# Fitting an antibody to an acidic, partly greasy surface

How does an antibody grip a surface where carboxylates sit right beside hydrophobic side chains? The greasy patches gain from being covered, but covering the acids strips away their water, a cost that needs repaying. This was the problem posed by a phosphopantetheine binding protein from an unclassified Streptomyces.

Target sequence, possibly one domain of the protein: MSDTPLGQVLTAASEILMREVGPEDDFFSAGGDSVAAVELVTELEKMFHTEIDLELVLTQPDFAALATVLADVSASRDR

Starting antibody Fv: VH: EVQLVESGGGLVQPGGSLRLSCAASGFTSSSNAMTWVRQAPGKGLEWVSVIYGSGSTYYADSVKGRFTISRHNSKNTLFLQMNSLRAEDTAVYYCARFGTGRLKYVWGQGTTVTVSS VL: DIQMTQSPSSLSASVGDRVTITCRASQSVNMVLNWYQQKPGKAPKLLIFAAILLQTGAPSRFSGSGSGTDFTLTISSLQPEDFATYYCQQFTYNYPWTFGQGTKLEIK

The predicted pose of the binder on its target:
């Protein structure tokens, strides 16, 4: 089981978009829209135990970039 | 609730420098982007710069190399250092914070910069 | 850079009218687009984020639609307080972020 930030992002995104996505996939090219983005943020907030702004999801070029940003947010929160 | 208050505007000669400040109150430690947006007299809105919680920064082409966005997290203050000012930099400068859901997208009231001989 | 073009640049309308304002991007911005309202002498105020989502506290008569390059802001029944200038803005990871030139909505 992957508990890495990337593994968590890919699992949540694949579930929300109903298809398997990879680290270099773009949220919108993979079938995302604004409603799906809200759903993804909601799930990521549960997984990362922190408040996540929707714009953070919308402004990343791919899921790997999103995971990196979320790892930084989670680490700051824990302190 | 979050409030943003800009300061540091004024009259400056071309080629001069000015540092704008944006004091946040009610600000939480979050991943929100903080931005500067300006509006020249009688004109539309122009994005100037953004800083993310990670420290990553981006700039409009018109200000790149002359302006520097920064923040002091411990003081909840956003800055814009403006060097080599030109007449076309004359504008009201707003600071703003992105937010959705529990955090509101918030704008300050603006501070005026006038670049004139 | 991604250019954002609003249409019309200005329009006049009466209270109660249905108003539409359009915004066209020079290349796809997906749904990474906001709409703002600005009254004279005031800071802008977010109305619609991510093309279609109504900002908390914004009146329900405002709605947004579109994706890709063509976007619309609709006011279903114009109220006196809606006379303002409206801006679209893209905020994709393809910097710089850019605004449309604005649409001034005036009382007829």
């Amino acid at each position: 089981m992957s508990d890495t930030p990337l593994g968590q992002v890919l699992t949540a995104a694949s579930e929300i978009l109903m298809r398997e996505v990879g680290p270099e996939d773009d949220f919108f090219s993979a079938g995302g829209d604004s409603v799906a983005a809200v759903e993804l943020v909601t799930e990521l907030e549960k997984m990362f135990h922190t408040e996540i702004d929707l714009e953070l999801v919308l402004t990343q070029p791919d899921f790997a970039a999103l995971a990196t940003v979320l790892a930084d947010v989670s680490a700051s929160r824990d302190r | 609730e979050v409030q943003l208050v800009e300061s540091g505007g004024g009259l400056v000669q071309p080629g001069g420098s000015l540092r704008l400040s944006c004091a946040a109150s009610g600000f939480t430690s979050s991943s929100n982007a903080m931005t500067w947006v300006r509006q020249a007299p009688g004109k539309g809105l122009e994005w100037v710069s953004v800083i993310y919680g990670s420290g990553s920064t981006y700039y409009a082409d018109s200000v790149k190399g002359r302006f520097t966005i920064s923040r002091h997290n411990s003081k909840n203050t956003l800055f814009l250092q403006m060097n080599s000012l030109r007449a076309e930099d004359t504008a009201v400068y707003y600071c703003a914070r992105f937010g959705t859901g529990r955090l509101k997208y918030v704008w300050g009231q603006g501070t005026t910069v006038t670049v004139s001989s | 850079d991604i250019q954002m073009t609003q249409s019309p640049s200005s329009l006049s309308a009466s209270v109660g009218d249905r108003v539409t304002i359009t915004c066209r991007a020079s290349q796809s911005v997906n749904m990474v687009l906001n709409w703002y309202q600005q009254k004279p002498g005031k800071a802008p105020k977010l109305l619609i984020f991510a093309a279609i989502l109504l900002q908390t506290g914004a009146p329900s008569r405002f709605s947004g639609s579109g994706s890709g390059t063509d976007f619309t802001l609709t006011i279903s029944s114009l109220q006196p307080e809606d006379f303002a200038t409206y801006y679209c803005q893209q905020f994709t990871y393809n910097y710089p972020w850019t605004f449309g030139q604005g649409t001034k909505l005036e009382i007829k």

Every structure and binding outcome here was computed, and none was measured. H: and L: mark the antibody's heavy and light chains, each numbered sequentially, while unprefixed residues belong to the target.

At the start, the light chain lay against F28, S34, L54, L58 and T59, while H:F98 packed on E55 and H:R102 formed a salt bridge with E45. Each variant was built from, and compared with, the best design so far, called the reference.

## 1. H:A33S

The H:A33S variant showed better predicted binding. This CDR-H1 alanine had no steady contact, whereas serine hydrogen-bonded to E55, plausibly helping by giving the acid a partner with little added bulk. Elsewhere, H:R102 gained a hydrogen bond to T42, and L:Y93 left T59 and Q60. The variant became the reference.

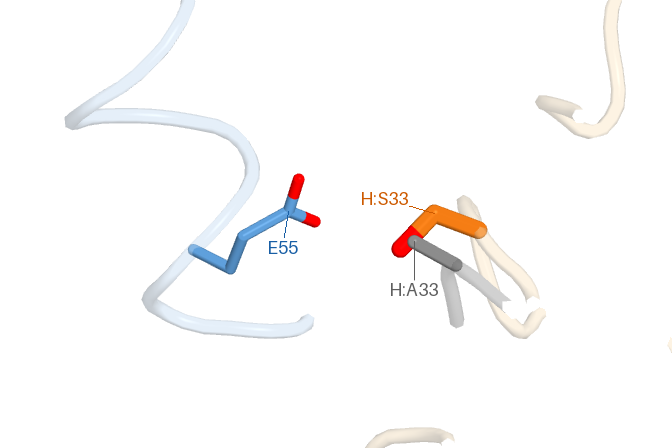
H:A33S near E55, with the old side chain gray, the new one orange and target residues blue. Only one of the repeated predictions is pictured each time, with dashes for its possible hydrogen bonds; the text goes by what most predictions agree on, which may be fewer bonds.

## 2. H:S29K and H:G101R

The predicted effect of H:S29K with H:G101R was favorable. In CDR-H1, lysine packed on E51 where serine had made no steady contact, though it also approached the like-charged R77. In CDR-H3, glycine had grazed E51, and arginine now grazed E45 and I52. H:R102 lost its bond to T42. Extra positive charge may have suited the acidic surface, but neither edit was tested alone. Both were kept.

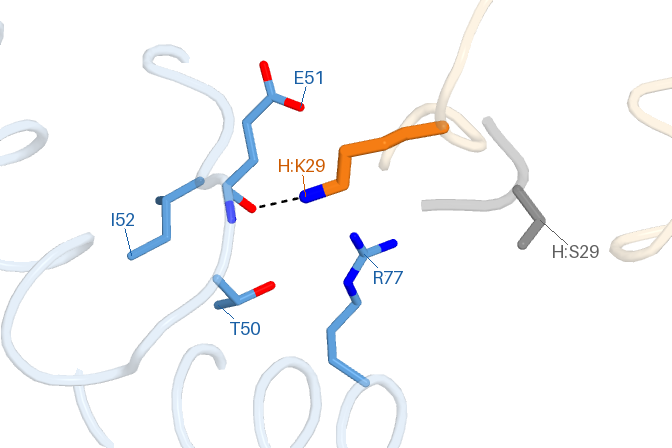
H:S29K near T50, E51, I52 and R77, with the old binder laid onto the new pose.

## 3. L:Y93W

Modelled affinity after L:Y93W was reduced. The CDR-L3 tyrosine had packed on P61, and the larger tryptophan reached T59 and Q60 as well. However, H:N32 lost a backbone hydrogen bond to D53, so the broader packing may have come at a cost across the interface. The reference stayed.

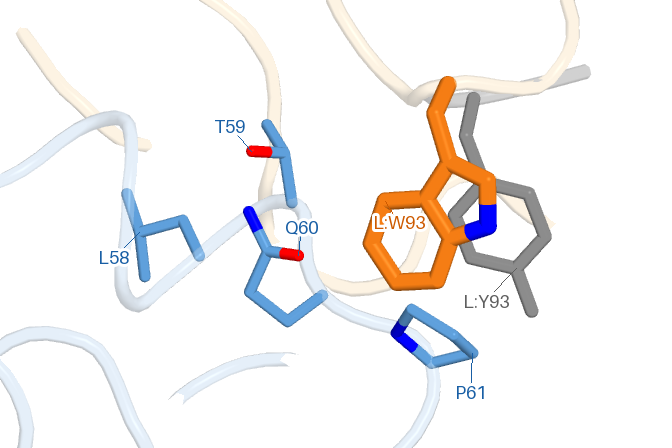
L:Y93W beside L58, T59, Q60 and P61.

## 4. H:F98W and L:F91M

The variant carrying H:F98W and L:F91M showed poorer predicted binding. In CDR-H3, tryptophan kept phenylalanine's packing on E55, hydrogen-bonded to it and reached D53. In CDR-L3, the L:F91 ring had packed on L58 and T59, while methionine only brushed T59. That lost packing may have outweighed the gains, though the edits could not be separated. Both were dropped.

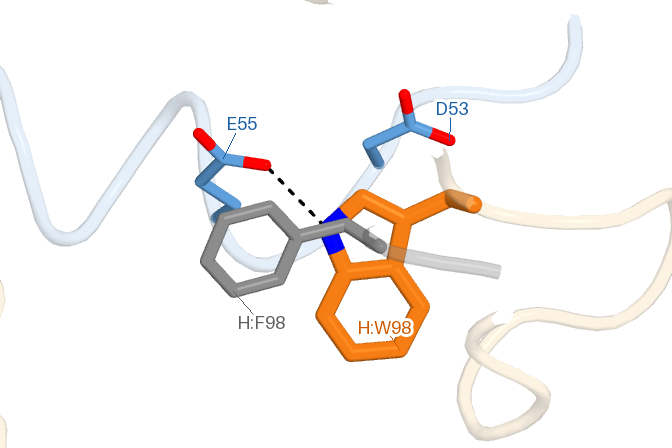
H:F98W beside D53 and E55.

## 5. H:F98N and L:M31H

The computed effect of H:F98N with L:M31H was strongly detrimental. Asparagine still packed on E55, which L:F49 now touched too. In CDR-L1, histidine retained methionine's contacts with F28 and D33 but lost S34. A rigid, polar ring may have fitted less well than a flexible chain, although either edit could have contributed. Neither was kept.

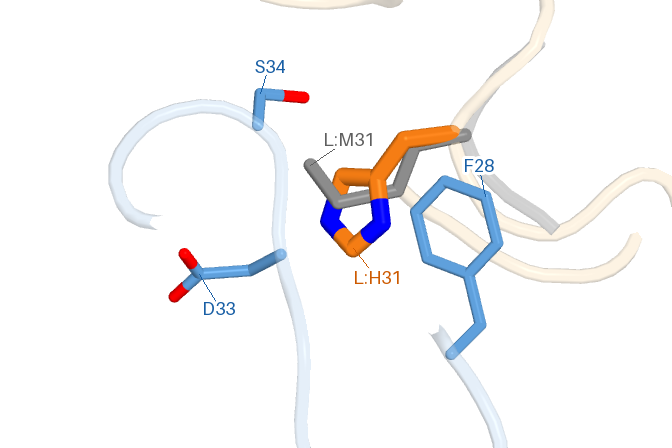
L:M31H beside F28, D33 and S34.

## 6. H:Y52F and L:Y93W

Predicted affinity improved after H:Y52F with L:Y93W, and the pose shifted. In CDR-H2, tyrosine had scarcely reached E55, whereas phenylalanine packed on L56 and T59. L:W93 stayed on P61 and formed a backbone-to-backbone hydrogen bond with T59. H:S33 gained hydrogen bonds to D53 and H:S54 met V69, while H:N32 lost D53 and L56, and L:F91 lost its packing on T59.

Because L:Y93W alone had hurt this same reference, the gain seemed to need H:Y52F, either by itself or in combination. Removing the hydroxyl perhaps let the ring settle against L56. Both edits entered the reference.

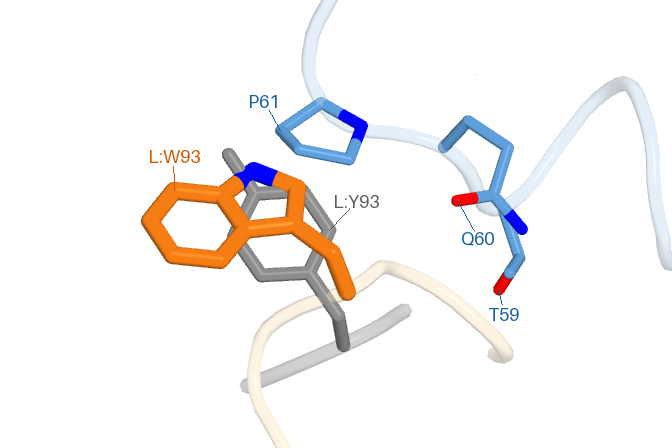
L:Y93W beside T59, Q60 and P61.

## 7. L:N34D

The L:N34D variant showed far poorer predicted binding. The CDR-L1 asparagine had sat at the edge of E55, and with aspartate there was no reliable pose to inspect. Replacing a hydrogen-bond donor with a negative charge next to a glutamate probably caused repulsion. The edit was discarded.

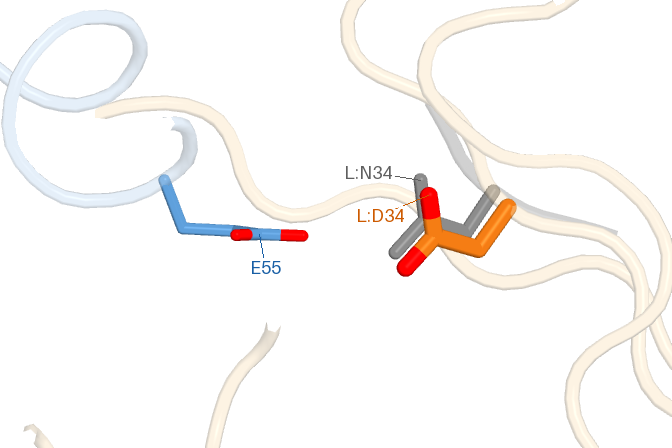
L:N34D and the target's E55.

## 8. L:M31E

The effect of L:M31E on modelled binding was strongly detrimental. Glutamate hydrogen-bonded to the side chain and backbone of S34, but gave up methionine's packing on F28 and put an acid against D33. Although H:S33 gained a bond to E55, CDR-H3 lost contacts with T42, D53 and L54. The new bonds apparently could not repay the lost packing and charge mismatch, and methionine stayed.

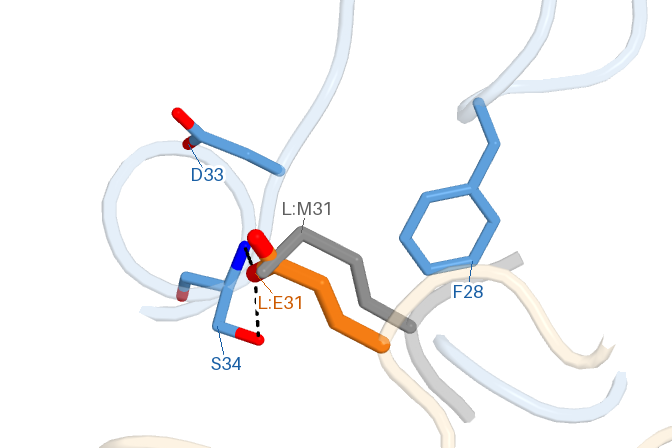
L:M31E beside F28, D33 and S34.

## 9. H:F52L and H:R101N

Computed affinity after H:F52L with H:R101N was sharply reduced. H:F52 had packed on L56 and T59, and H:R101 by now had a salt bridge with E45 plus packing and a hydrogen bond with T42. Neither replacement made steady contact, probably for lack of reach, and other heavy-chain contacts with I52, D53 and L54 disappeared. Each edit's share of the loss was unclear, and both were dropped.

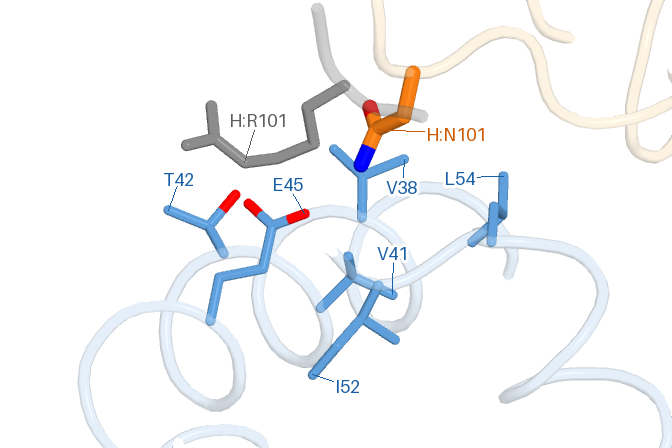
H:R101N near V38, V41, T42, E45, I52 and L54.

## 10. L:V32R

The L:V32R variant showed better predicted binding. Valine in CDR-L1 had packed only on F28. Arginine kept that contact, added L58, formed a salt bridge with D26 and hydrogen-bonded to the backbone of L58 and Q60. It likely suited this mixed patch because its hydrocarbon stem could pack while its charged tip found oxygens. This became the reference.

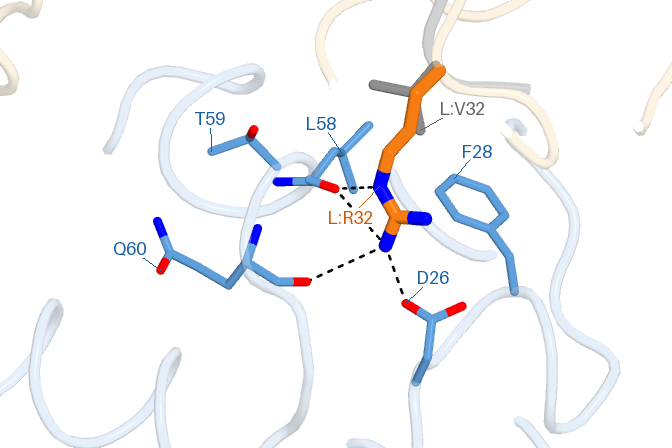
L:V32R among D26, F28, L58, T59 and Q60.

## 11. H:S33K and H:F98L

The predicted effect of H:S33K with H:F98L was strongly detrimental. Lysine traded serine's hydrogen bonds to D53 for packing and a salt bridge with E55, while leucine kept phenylalanine's contact with D53 but lost E55. H:G99 and H:T100 lost hydrogen bonds to L54 and E51, and H:F52 left T59. Lysine may have been too bulky despite its complementary charge, but it was not tested alone. The reference stood.

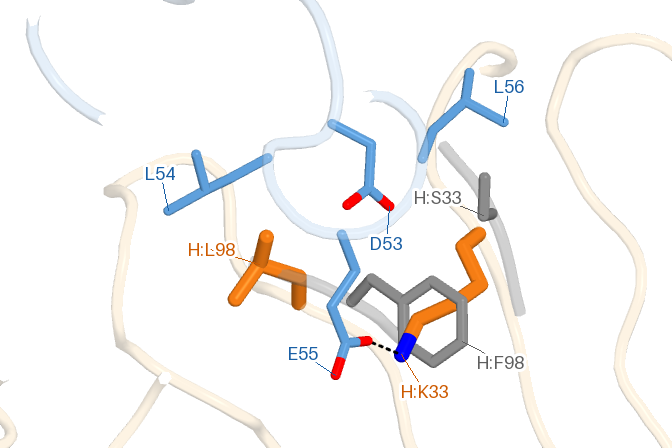
H:S33K and H:F98L near D53, L54, E55 and L56.

## 12. H:L103F

Modelled affinity fell after H:L103F. This CDR-H3 leucine had packed on E51, but phenylalanine found no steady contact. H:T100 also lost E51 and H:F98 lost D53, suggesting that the ring unsettled the loop. New contacts from H:S33 and L:W93 did not appear to compensate, so leucine stayed.

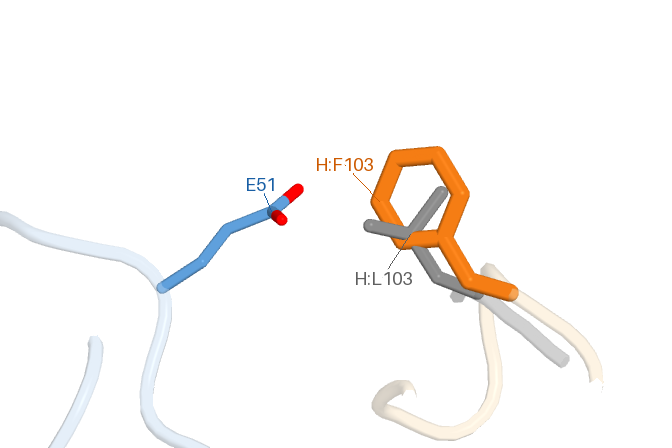
H:L103F near E51.

## 13. H:R102K

The H:R102K variant showed essentially unchanged predicted binding. Arginine and lysine both packed on E51, suggesting that either long, positive side chain could serve at this CDR-H3 position. The reference kept arginine.

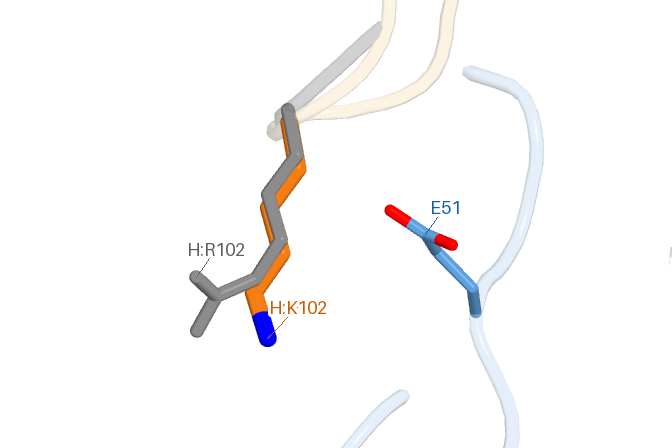
H:R102K beside E51.

## 14. H:K29W and H:F98Y

The computed effect of H:K29W with H:F98Y was detrimental. Position H:29 had no steady contact in either design, and tyrosine at H:98 kept E55 but lost D53. H:G99, H:T100 and H:R101 lost hydrogen bonds to L54, E51 and T42, despite gains by H:S31, L:L53 and L:W93. A disturbed CDR-H3 or the lost positive charge could have been responsible. Neither edit was retained.

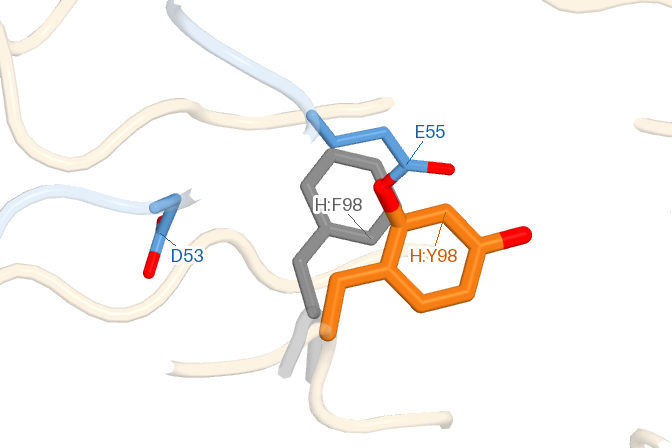
H:F98Y near D53 and E55.

## 15. L:A50D

Predicted affinity after L:A50D was sharply reduced. The CDR-L2 alanine had hydrogen-bonded to S34 through its backbone, and the variant had no dependable pose. That close approach may have left little room for a larger, charged side chain, though the cause remained uncertain. Alanine stayed.

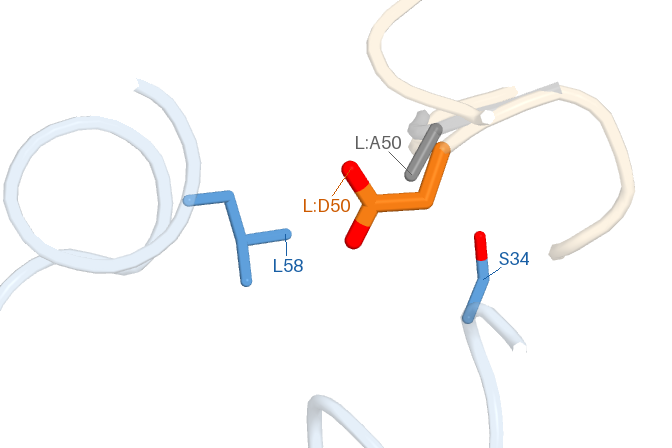
L:A50D near S34 and L58, with the variant laid onto the earlier design's pose.

## 16. H:N32V and H:Y105A

The variant with H:N32V and H:Y105A showed about the same predicted binding. In CDR-H1, valine packed on D53, which asparagine had only skimmed. In CDR-H3, alanine lost tyrosine's packing on E55. The changes may have cancelled, or both may have mattered little. Neither was adopted.

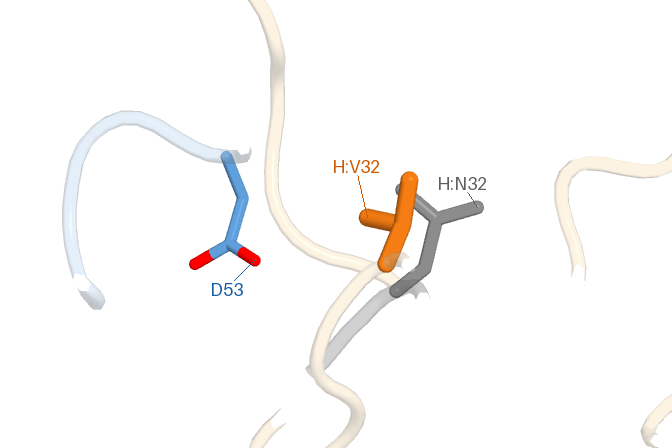
H:N32V beside D53.

## 17. H:F98S

The modelled effect of H:F98S was neutral. Serine stayed against E55 and replaced the ring's packing on D53 with a hydrogen bond. L:W97 gained contact with E55, while H:T100 left D53. The ring therefore seemed dispensable, which cautioned against blaming H:98 for the earlier paired losses. The reference was unchanged.

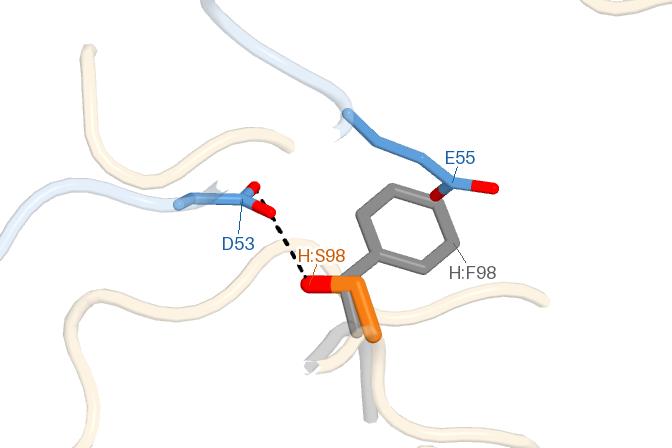
H:F98S beside D53 and E55.

## What this target wants

The best design was variant 10, carrying H:S29K, H:A33S, H:Y52F, H:G101R, L:V32R and L:Y93W. It had a confidently modelled interface and far better predicted binding than the start.

Final sequence: VH: EVQLVESGGGLVQPGGSLRLSCAASGFTKSSNSMTWVRQAPGKGLEWVSVIFGSGSTYYADSVKGRFTISRHNSKNTLFLQMNSLRAEDTAVYYCARFGTRRLKYVWGQGTTVTVSS VL: DIQMTQSPSSLSASVGDRVTITCRASQSVNMRLNWYQQKPGKAPKLLIFAAILLQTGAPSRFSGSGSGTDFTLTISSLQPEDFATYYCQQFTWNYPWTFGQGTKLEIK

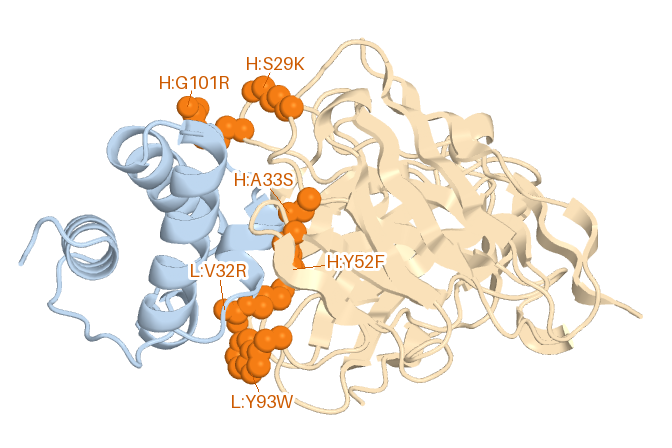
The whole final complex, with the target pale blue, the binder pale orange and side chains that differ from the start as orange spheres.

The predictions favored long, positive side chains where they could both pack and reach an acid: L:R32 by D26, F28 and L58, and H:R101 by T42 and E45. Against D53 and E55 they favored modest polar groups, H:S33 and L:N34, alongside the backbone bond from H:G99 to L54.

Hydrophobic packing came from L:M31 on F28, H:F52 on L56 and T59, L:F91 on L58 and T59, and L:W93 on P61, although that tryptophan was favored only together with H:Y52F. Support for H:F52, H:R101 and L:F91 rested on paired edits. H:98 tolerated serine, and H:102 tolerated lysine.

The clearest things to avoid were acids at L:31, L:34 and L:50, followed by a phenyl ring at H:103. Overall, the predictions favored donors and positive charges that fitted without displacing their neighbors, since a new hydrogen bond or salt bridge was no guarantee when existing contacts gave way.